Designing a minibinder against DNA polymerase III subunit psi

The target was DNA polymerase III subunit psi from Pasteurellaceae, or possibly one domain of it.

Target sequence: MNRRDLLLEEMGITQWQLTKPQVLKGEAQICLDNRIKLVIVCQERHHTTQLFQDILLTLNIQKEQYQWFDFAQAKRLVFQHQPIFWLIGDAEQAVAFAHQNANLPIWQNESWHQLAFVATKRQFWQQIAPFANG

Starting binder sequence: SKKYNVFAAPYKNKNGEAEILLAKIPDPKLKKKVKKILKKIIKSELDEELYKKYIKEAEKLGVEIIKMGLSKIYTKEEFINIMKQYGFKKVKNQ

Computed backbone of the complex, before any changes:
């Protein structure tokens, strides 16, 4: 029996009251935790790669502070803070997301594979350097 | 502004991620019905097809279920903090 599973079962059902109705619109929404500093939007998952782990270390981002989504999930995100959004692939959806969220720090790459090339990797590291002390 | 009463519970989806399910309580007389249905839904953890079945049952019974997709809930404190972050106030002494 996993300690994590036991804790979820023990939380049970609790009663709450809400005075701000927007959360109760009845649409499927993904409410982002305020702890999330980095949101990666990509059809694939690459969270176990050394490159991604190196990025987390550079940005001082712990496992509770990042989240991977695909583009369909990203469209349903609701958040109250300003995480960094890293959009990988699907250029049309990435441009649309960036247009709708122009006040956010947004990083874009054509694909994860492109980061294997030295020039692309160098450009990416230059782009993220200002966020390394954040 | 109008106040809404809900039951809330963490739920483990098909990917093993914690999400929060909200069930609206439109009338105090319906509390037991709403809680019973939510209890069935949260027991469908890891089983997407069973979850979908119970959501359809809730719809037929007029019980409104809202999904808040959150994947980083590991403790009761984290669950409480996220509920408060989105404007919910815990009802004491149920």
């Amino acid at each position: 029996m996993n300690r994590r599973d036991l804790l979820l079962e023990e939380m049970g059902i609790t009663q709450w009251q809400l005075t701000k109705p927007q959360v109760l619109k009845g649409e499927a929404q993904i409410c982002l935790d305020n702890r999330i500093k980095l949101v990666i939007v990509c059809q694939e998952r690459h969270h176990t790669t050394q490159l991604f782990q190196d990025i987390l270390l550079t940005l001082n981002i712990q496992k509770e502070q990042y989240q991977w989504f695909d583009f369909a999930q990203a469209k349903r995100l609701v958040f109250q803070h300003q995480p960094i959004f890293w959009l990988i692939g699907d250029a049309e959806q990435a441009v649309a997301f960036a247009h709708q969220n122009a006040n956010l720090p947004i990083w874009q790459n054509e694909s994860w594979h492109q980061l294997a090339f030295v020039a692309t990797k160098r450009q990416f590291w230059q782009q993220i350097a200002p966020f390394a002390n954040g | 502004s109008k106040k809404y009463n809900v039951f809330a519970a963490p739920y483990k989806n098909k990917n093993g991620e914690a999400e929060i399910l909200l069930a609206k309580i439109p009338d105090p007389k319906l509390k037991k019905k709403v809680k019973k249905i939510l209890k069935k839904i949260i027991k469908s953890e890891l089983d997407e097809e069973l979850y979908k079945k119970y959501i359809k049952e809730a719809e037929k019974l007029g019980v409104e279920i809202i999904k808040m997709g959150l994947s980083k809930i590991y403790t009761k404190e984290e669950f409480i903090n996220i509920m408060k972050q989105y404007g919910f106030k815990k009802v004491k002494n149920q």

All structures and outcomes here were predicted by computation, and no binding was measured.

1. V91I ranked about the same as the starting design, which remained the parent, the design on which new swaps were made. In a binder loop, Val91 formed a backbone hydrogen bond with target Gln15 and rested against Gln15 and Trp16. The slightly larger isoleucine kept these contacts and reached target Gln17, while elsewhere binder Glu45 came near the like-charged target Asp5. Together the changes brought no net gain.

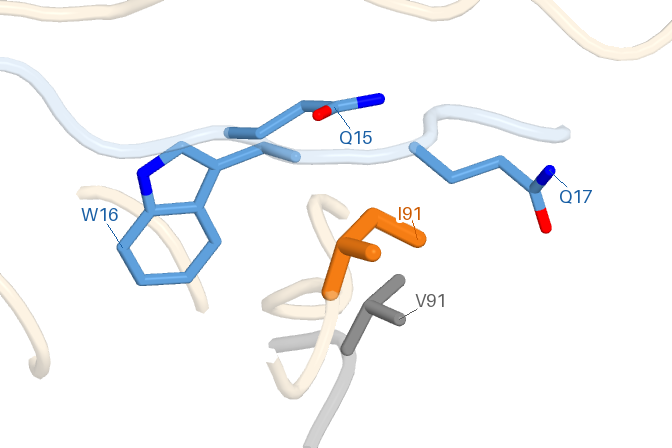
V91I beside target Gln15, Trp16 and Gln17, with the old side chain in gray, the new one in orange and target residues in blue. The close-ups each come from a single predicted structure, whose polar contacts are dashed; only those that persist from model to model count as bonds in the text.

2. E17R/G69P was disfavored by the calculation. Binder Glu17, in the second strand, had no steady target contact, whereas Gly69, in the third, hydrogen-bonded to the backbone of target Gln29. The variant could not be placed reliably on the target. Proline lacks an amide hydrogen and restricts the backbone, so it may have disrupted that pairing, although an effect of the charge reversal at position 17 could not be excluded.

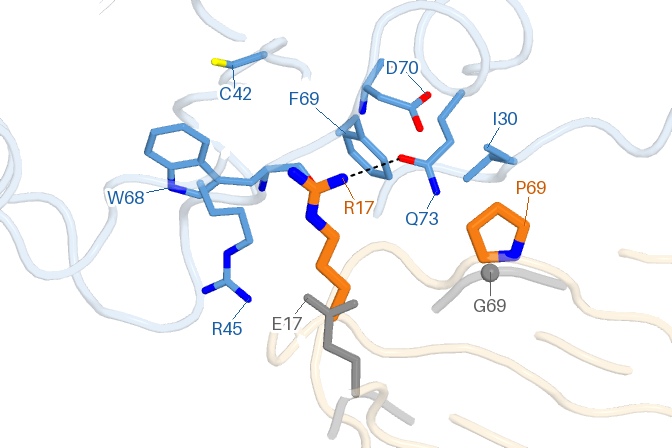
E17R/G69P with target residues including Ile30, Arg45, Trp68 and Asp70.

3. With V91H/Q94L, the ranking was essentially unchanged. Histidine preserved the binder loop's backbone bond to target Gln15 and added another hydrogen bond to that residue, but gave up valine's packing against Trp16. Binder position 94, at the chain's end, made no lasting contact as either glutamine or leucine. Taken with V91I, this suggested that position 91 accepted different side chains while its backbone stayed paired.

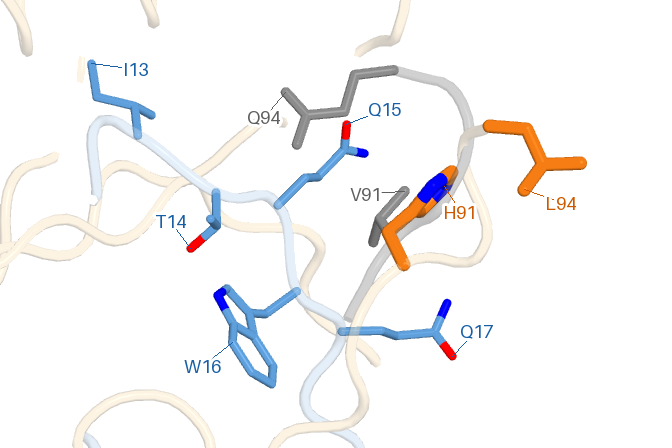
V91H/Q94L along the target stretch from Ile13 to Gln17.

4. K3E/V6K came out roughly level with the parent. Glutamate at binder loop position 3 lost the lysine's contact with target Thr19. In the first strand, Lys6 kept the backbone bond to target Trp16 but not valine's packing against it. Elsewhere, binder Glu17 gained a salt bridge to target Arg45, binder Tyr74 and Phe79 met target Glu64 and Trp16 respectively, and binder Lys31 lost its hydrogen bond to target Gln15. Gains and losses may have cancelled, and the parent was retained.

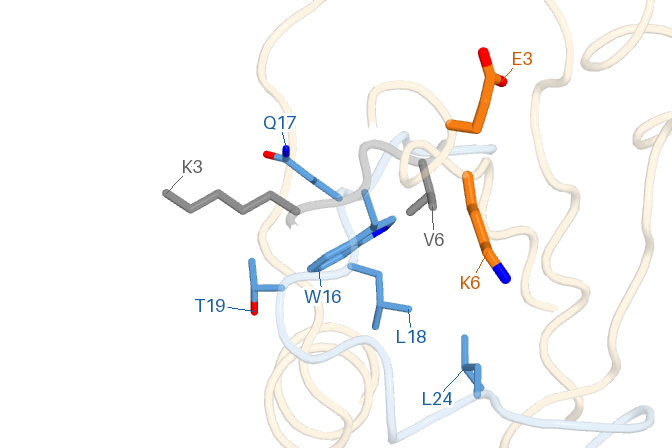
K3E/V6K near target Trp16, Gln17, Leu18, Thr19 and Leu24.

5. Computed binding went down with M68G/Y86V. Binder Met68, in the third strand, had lain against target Cys31. Tyr86, in the binder's third helix, had touched target Val23, Cys31 and Gln80 and hydrogen-bonded to the backbone of Leu32 and Val78. No dependable arrangement emerged for the variant. Glycine has no side chain, and valine has neither tyrosine's reach nor its hydroxyl, so either swap could have undermined this patch.

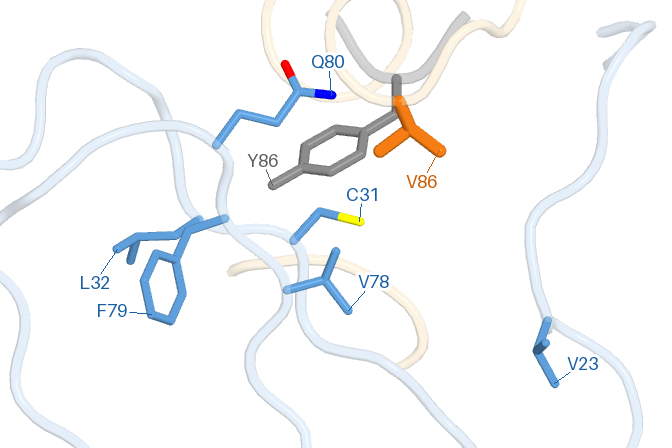
Y86V among target Val23, Cys31, Leu32, Val78, Phe79 and Gln80.

6. G69K probably ranked worse than the parent. The binder's Gly69 had paired with the backbone of target Gln29, but with lysine the binder's placement became uncertain. Lysine can form the same backbone bonds, so any penalty more likely came from fitting a long, charged side chain there or from losing glycine's conformational freedom.

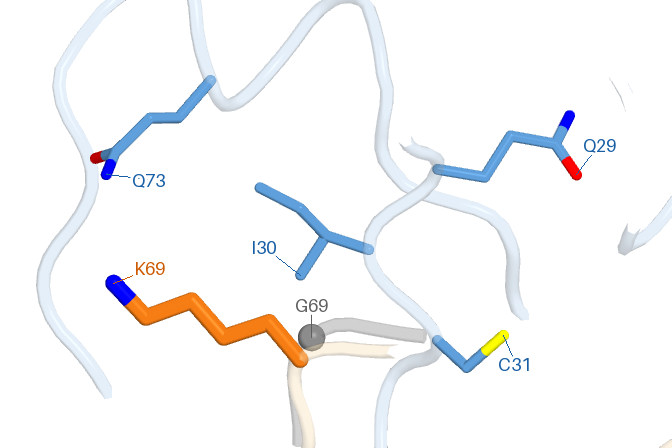
G69K next to target Gln29, Ile30, Cys31 and Gln73.

7. G87I came out behind in the prediction. Gly87, in the loop after the binder's third helix, had only grazed target Gln17, Leu18 and Thr19, yet the variant gave no trustworthy complex. Such faint contacts did not explain the result. Glycine often ends a helix with backbone angles that isoleucine adopts poorly, so the swap may have distorted the turn between binder Tyr86 and Phe88.

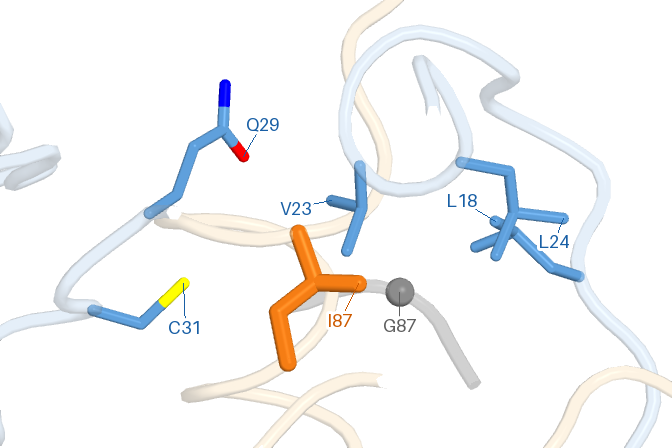
G87I laid onto the parent's pose, with target Leu18, Val23, Leu24, Gln29 and Cys31.

8. The calculation disfavored P10I/S71D. Pro10, in the binder's first strand, had nestled against target Leu8 and Met11, while the binder's loop residue Ser71 just brushed target Gln67. The variant's position was too uncertain for new contacts to be read. Isoleucine may have changed the strand's shape, or aspartate may have brought an unwelcome charge to the interface, but neither swap was tested alone.

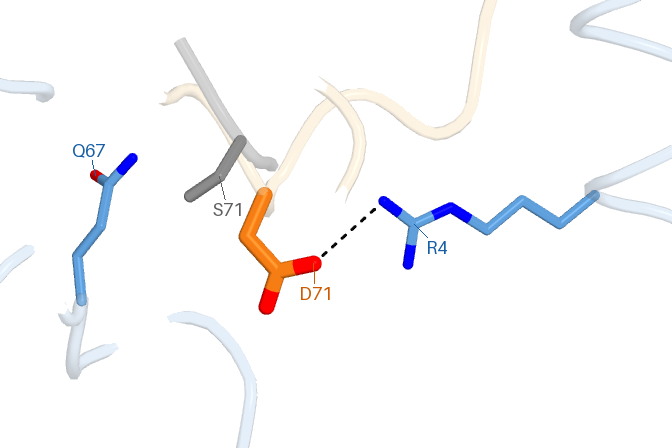
S71D with target Arg4 and Gln67.

9. F88R/K90R ranked worse. In the binder's C-terminal loop, Phe88 had covered a hydrophobic cluster of target Trp16, Leu18 and Val23, and Lys90 had lain along target Thr14 and Trp16. The prediction found no convincing fit for the variant. A charged arginine is a poor match for a nonpolar cluster, which made F88R the likelier cause on chemical grounds, though the more conservative K90R may have contributed.

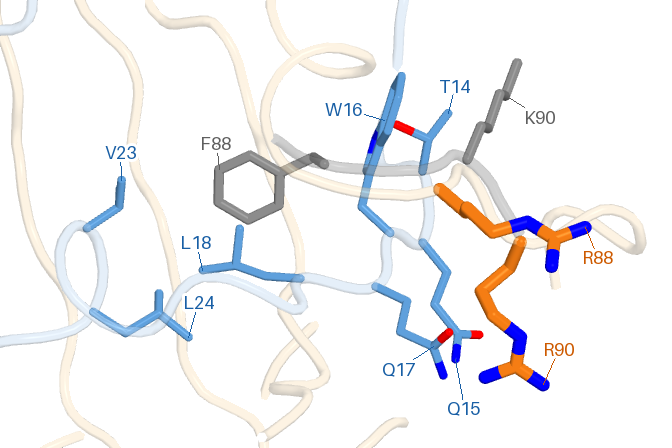
F88R/K90R superimposed on the parent's pose, with target residues including Thr14, Trp16, Leu18 and Val23.

10. S1T/F79N was favored by the calculation and became the new parent. Binder Ser1 had only skimmed target Thr19, and Phe79, in the third helix, had packed against target Met11. Neither replacement held a steady contact. However, binder Lys84 now leaned on target Trp16, and binder Gln85 exchanged a hydrogen bond to the backbone of target Leu32 for one to Asp33. Removing the bulky ring may have let the helix settle differently, but the gain could be credited only to the pair.

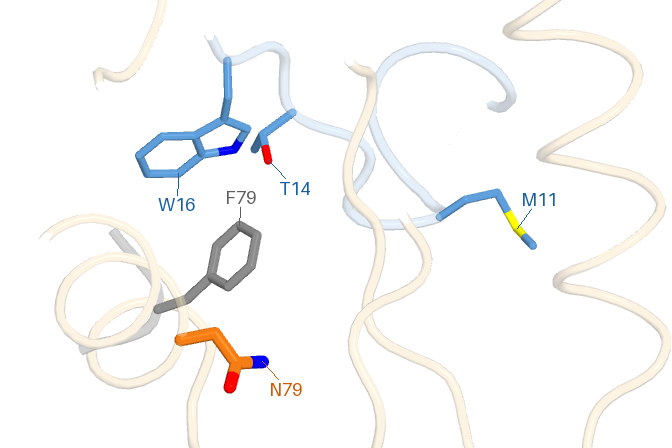
F79N near target Met11, Thr14 and Trp16.

11. K89R left computed binding about where it was and was not kept. Lysine and arginine at this binder loop position made the same backbone hydrogen bond with target Gln17. Since the contact ran through the main chain and the charge was conserved, the swap presumably gave the target little to distinguish.

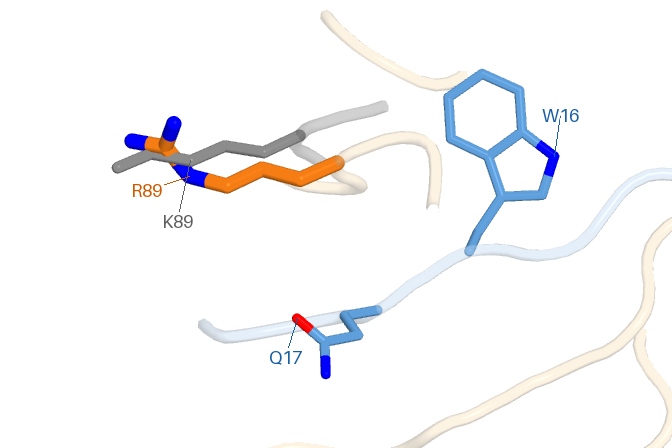
K89R beside target Trp16 and Gln17.

12. F7L/A8T fell behind the parent in the prediction. In the binder's first strand, Leu7 still touched target Ile13 and Gln15, as phenylalanine had. Thr8 kept the backbone pairing with target Thr14, lost a further hydrogen bond to it, and both bonded to and packed against Trp16. Binder Lys72 and Tyr86 gained contacts with target Gln67 and Val78 respectively, but binder Ala9 and Ile42 let go of target Ile13, and binder Ile25 of target Gln15. Looser packing around Ile13 and Gln15 may have outweighed the additions.

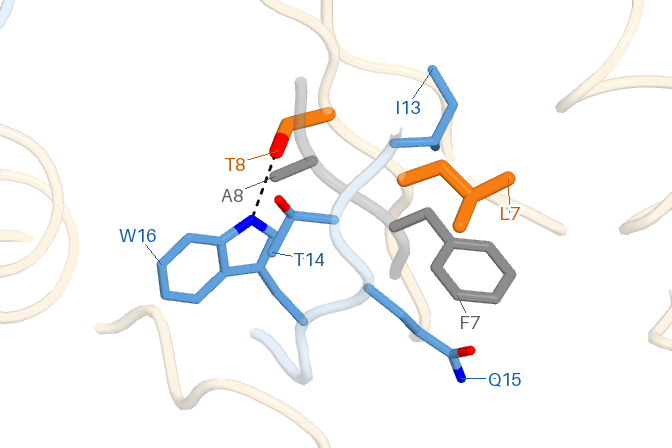
F7L/A8T alongside target Ile13, Thr14, Gln15 and Trp16.

13. I25N/M83V ranked far worse. The binder's loop residue Ile25 had rested on target Gln15, and Met83, in its third helix, on target Trp16. The variant had no well-defined place on the target. Asparagine is more polar than isoleucine, and valine is shorter than methionine and less suited to a helix, so both could have weakened the packing around this target strand.

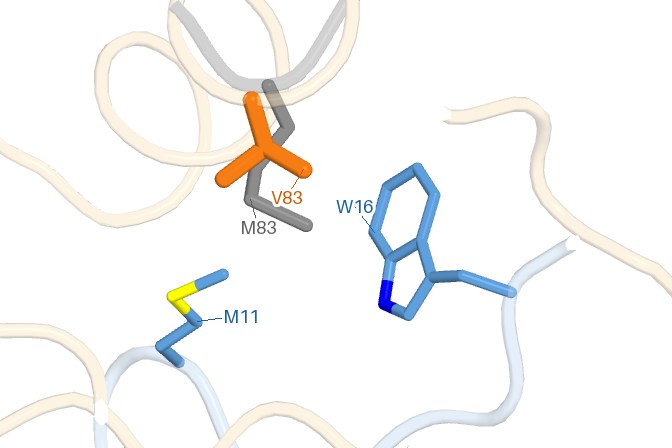
M83V with target Met11 and Trp16.

14. For K35E/I42H, computed binding went down sharply. Both positions lay in the binder's first helix, where Lys35 had contacted target Leu8 and Ile13, and Ile42 had contacted target Met11 and Ile13. No reliable complex was obtained. Lysine's long hydrocarbon stem can serve as a nonpolar surface, so a shorter, acidic glutamate and a polar histidine plausibly made a poorer cover for these hydrophobic residues. Their separate effects remained unknown.

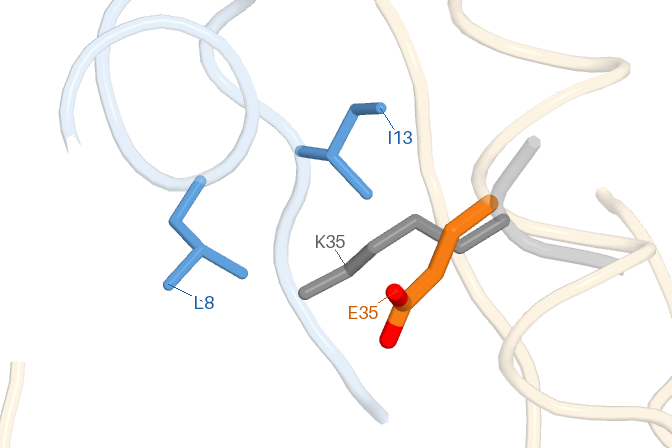
K35E overlaid on the parent's pose, with target Leu8 and Ile13.

15. Y4W/G69F was strongly disfavored by the calculation. Trp4, in the binder's first strand, kept tyrosine's backbone bond to target Leu18 and its packing against Pro21. Binder Phe69 kept the backbone bonds to target Gln29 and Cys31 and added contact with Ile30, so the local contacts did not explain the drop. The losses lay in the binder's third helix, where Ile82 left target Asp33 and Gln85 lost hydrogen bonds to Asp33 and the backbone of Asn34. Extra bulk at either swapped position may have shifted that helix relative to the target.

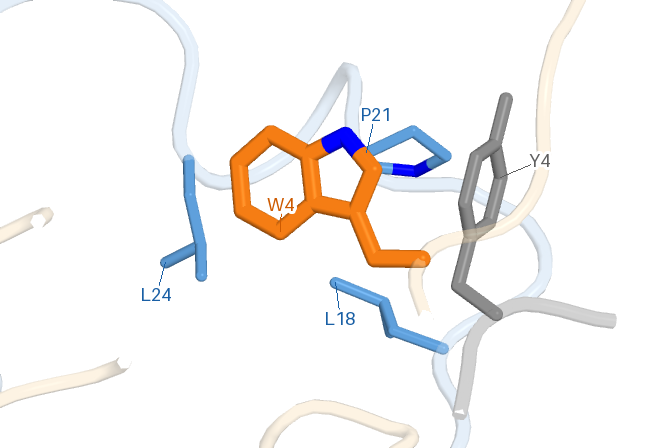
Y4W next to target Leu18, Pro21 and Leu24.

16. Y86S came out far behind in the prediction. From the binder's third helix, Tyr86 had set its ring against target Val23, Cys31 and Gln80 and hydrogen-bonded to the backbone of Leu32 and Val78. With serine, the binder could not be positioned with confidence. Serine also carries a hydroxyl, but was presumably too short to reach those partners or fill the space. This single swap showed how heavily the modelled interface depended on the tyrosine.

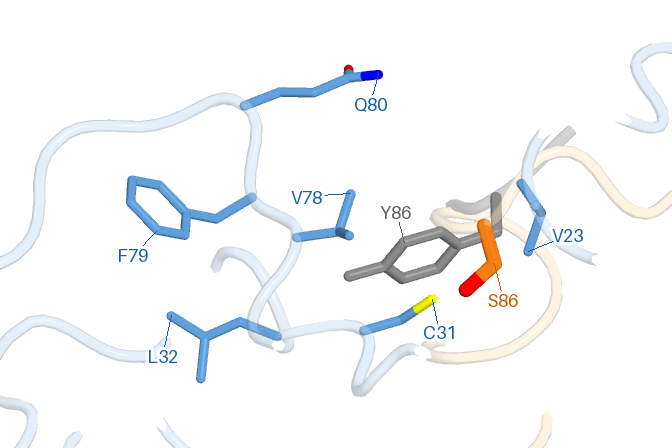
Y86S with target Val23, Cys31, Leu32, Val78, Phe79 and Gln80.

17. Computed binding went up with I66Y, and this variant became the parent. At position 66 in the binder's third strand, isoleucine and tyrosine both lay against target Leu24, so no new partner accounted for the gain. The broad aromatic ring may have covered the leucine more fully, or may have steadied the binder's own sheet.

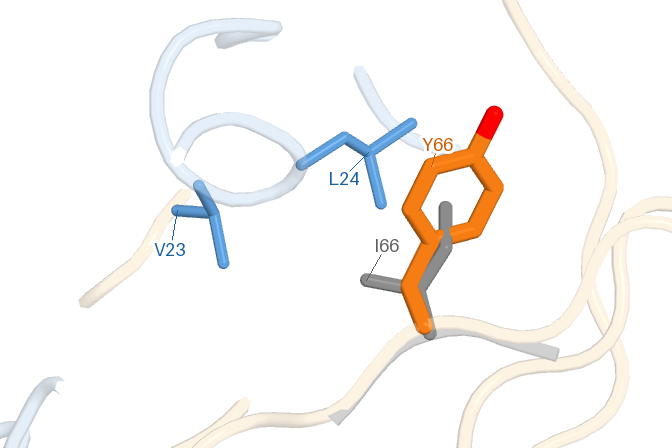
I66Y beside target Val23 and Leu24.

18. N5Y/K76G ranked worse than the new parent. Binder Asn5, in the first strand, had lightly touched target Trp16 and Gln17, and tyrosine only extended that faint contact to Gln15. Glycine in the binder's third helix removed Lys76's marginal contact with target Met11. Elsewhere, binder Val6 and Ile25 lost their packing against target Trp16 and Gln15 respectively. The ring may have nudged the strand, or glycine may have destabilized the helix.

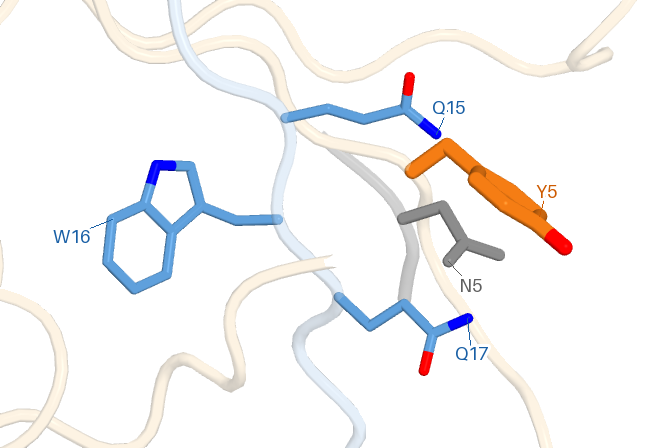
N5Y near target Gln15, Trp16 and Gln17.

19. V6L/K89L came out ahead in the prediction and was carried forward. Leu6, in the binder's first strand, kept the backbone bond to target Trp16 without valine's side-chain packing, and Leu89, in the C-terminal loop, kept the backbone bond to target Gln17. Binder Met68 also lost a contact with target Val23. These changes did not explain the improvement, and neither leucine was tried alone. One or both may have helped the binder hold its own shape.

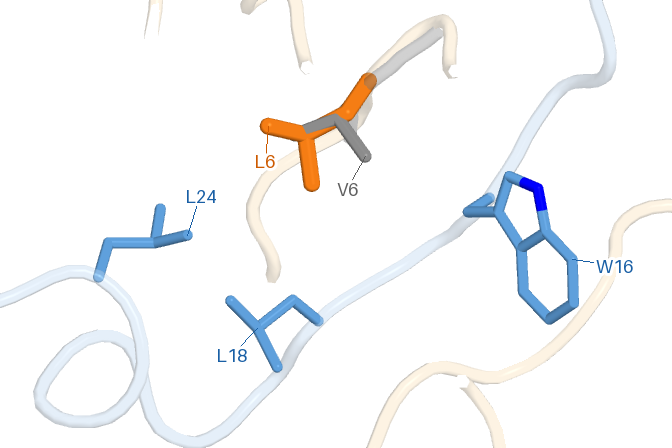
V6L with target Trp16, Leu18 and Leu24.

The best design overall was variant 19, which carried S1T/V6L/I66Y/F79N/K89L. It ranked far better than the starting design, and its interface was predicted with confidence.

Final binder sequence: TKKYNLFAAPYKNKNGEAEILLAKIPDPKLKKKVKKILKKIIKSELDEELYKKYIKEAEKLGVEIYKMGLSKIYTKEENINIMKQYGFLKVKNQ

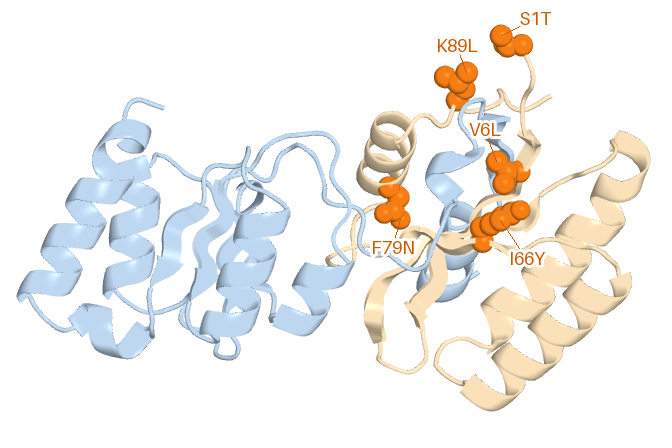
The whole final complex, with the target in pale blue, the binder in pale orange and the side chains that differ from the start as orange spheres.

Overall, the predictions favored a binder that held the target strand from Thr14 to Leu18 along both edges. Binder positions 4, 6 and 8 made backbone hydrogen bonds to target Leu18, Trp16 and Thr14, while positions 89 and 91 paired with Gln17 and Gln15. Several of these side chains could vary: position 6 accepted valine, lysine or leucine, position 89 lysine, arginine or leucine, and position 91 valine, isoleucine or histidine. Leucines at 6 and 89 together ranked best.

Around that pairing, the favored designs supplied largely nonpolar packing. Binder Phe7, Ile25 and the first helix covered target Ile13 and Gln15, binder Met83 and Phe88 met target Trp16, and tyrosine at binder position 66 outranked isoleucine against target Leu24. A second patch rested on binder Tyr86, with its long ring and hydroxyl, supported by the hydrogen bonds of Gln85 and the backbone pairing of Gly69. Position 79 needed no aromatic ring, since asparagine there was favored together with S1T.

The predictions argued most directly against shrinking binder Tyr86 or putting isoleucine in place of Gly87, and no variant that replaced Gly69 matched its parent. With less certainty, because the swaps came in pairs, they also disfavored charged or polar replacements at the hydrophobic positions 25, 42 and 88, and shorter side chains in place of Phe7, Lys35, Met68 and Met83.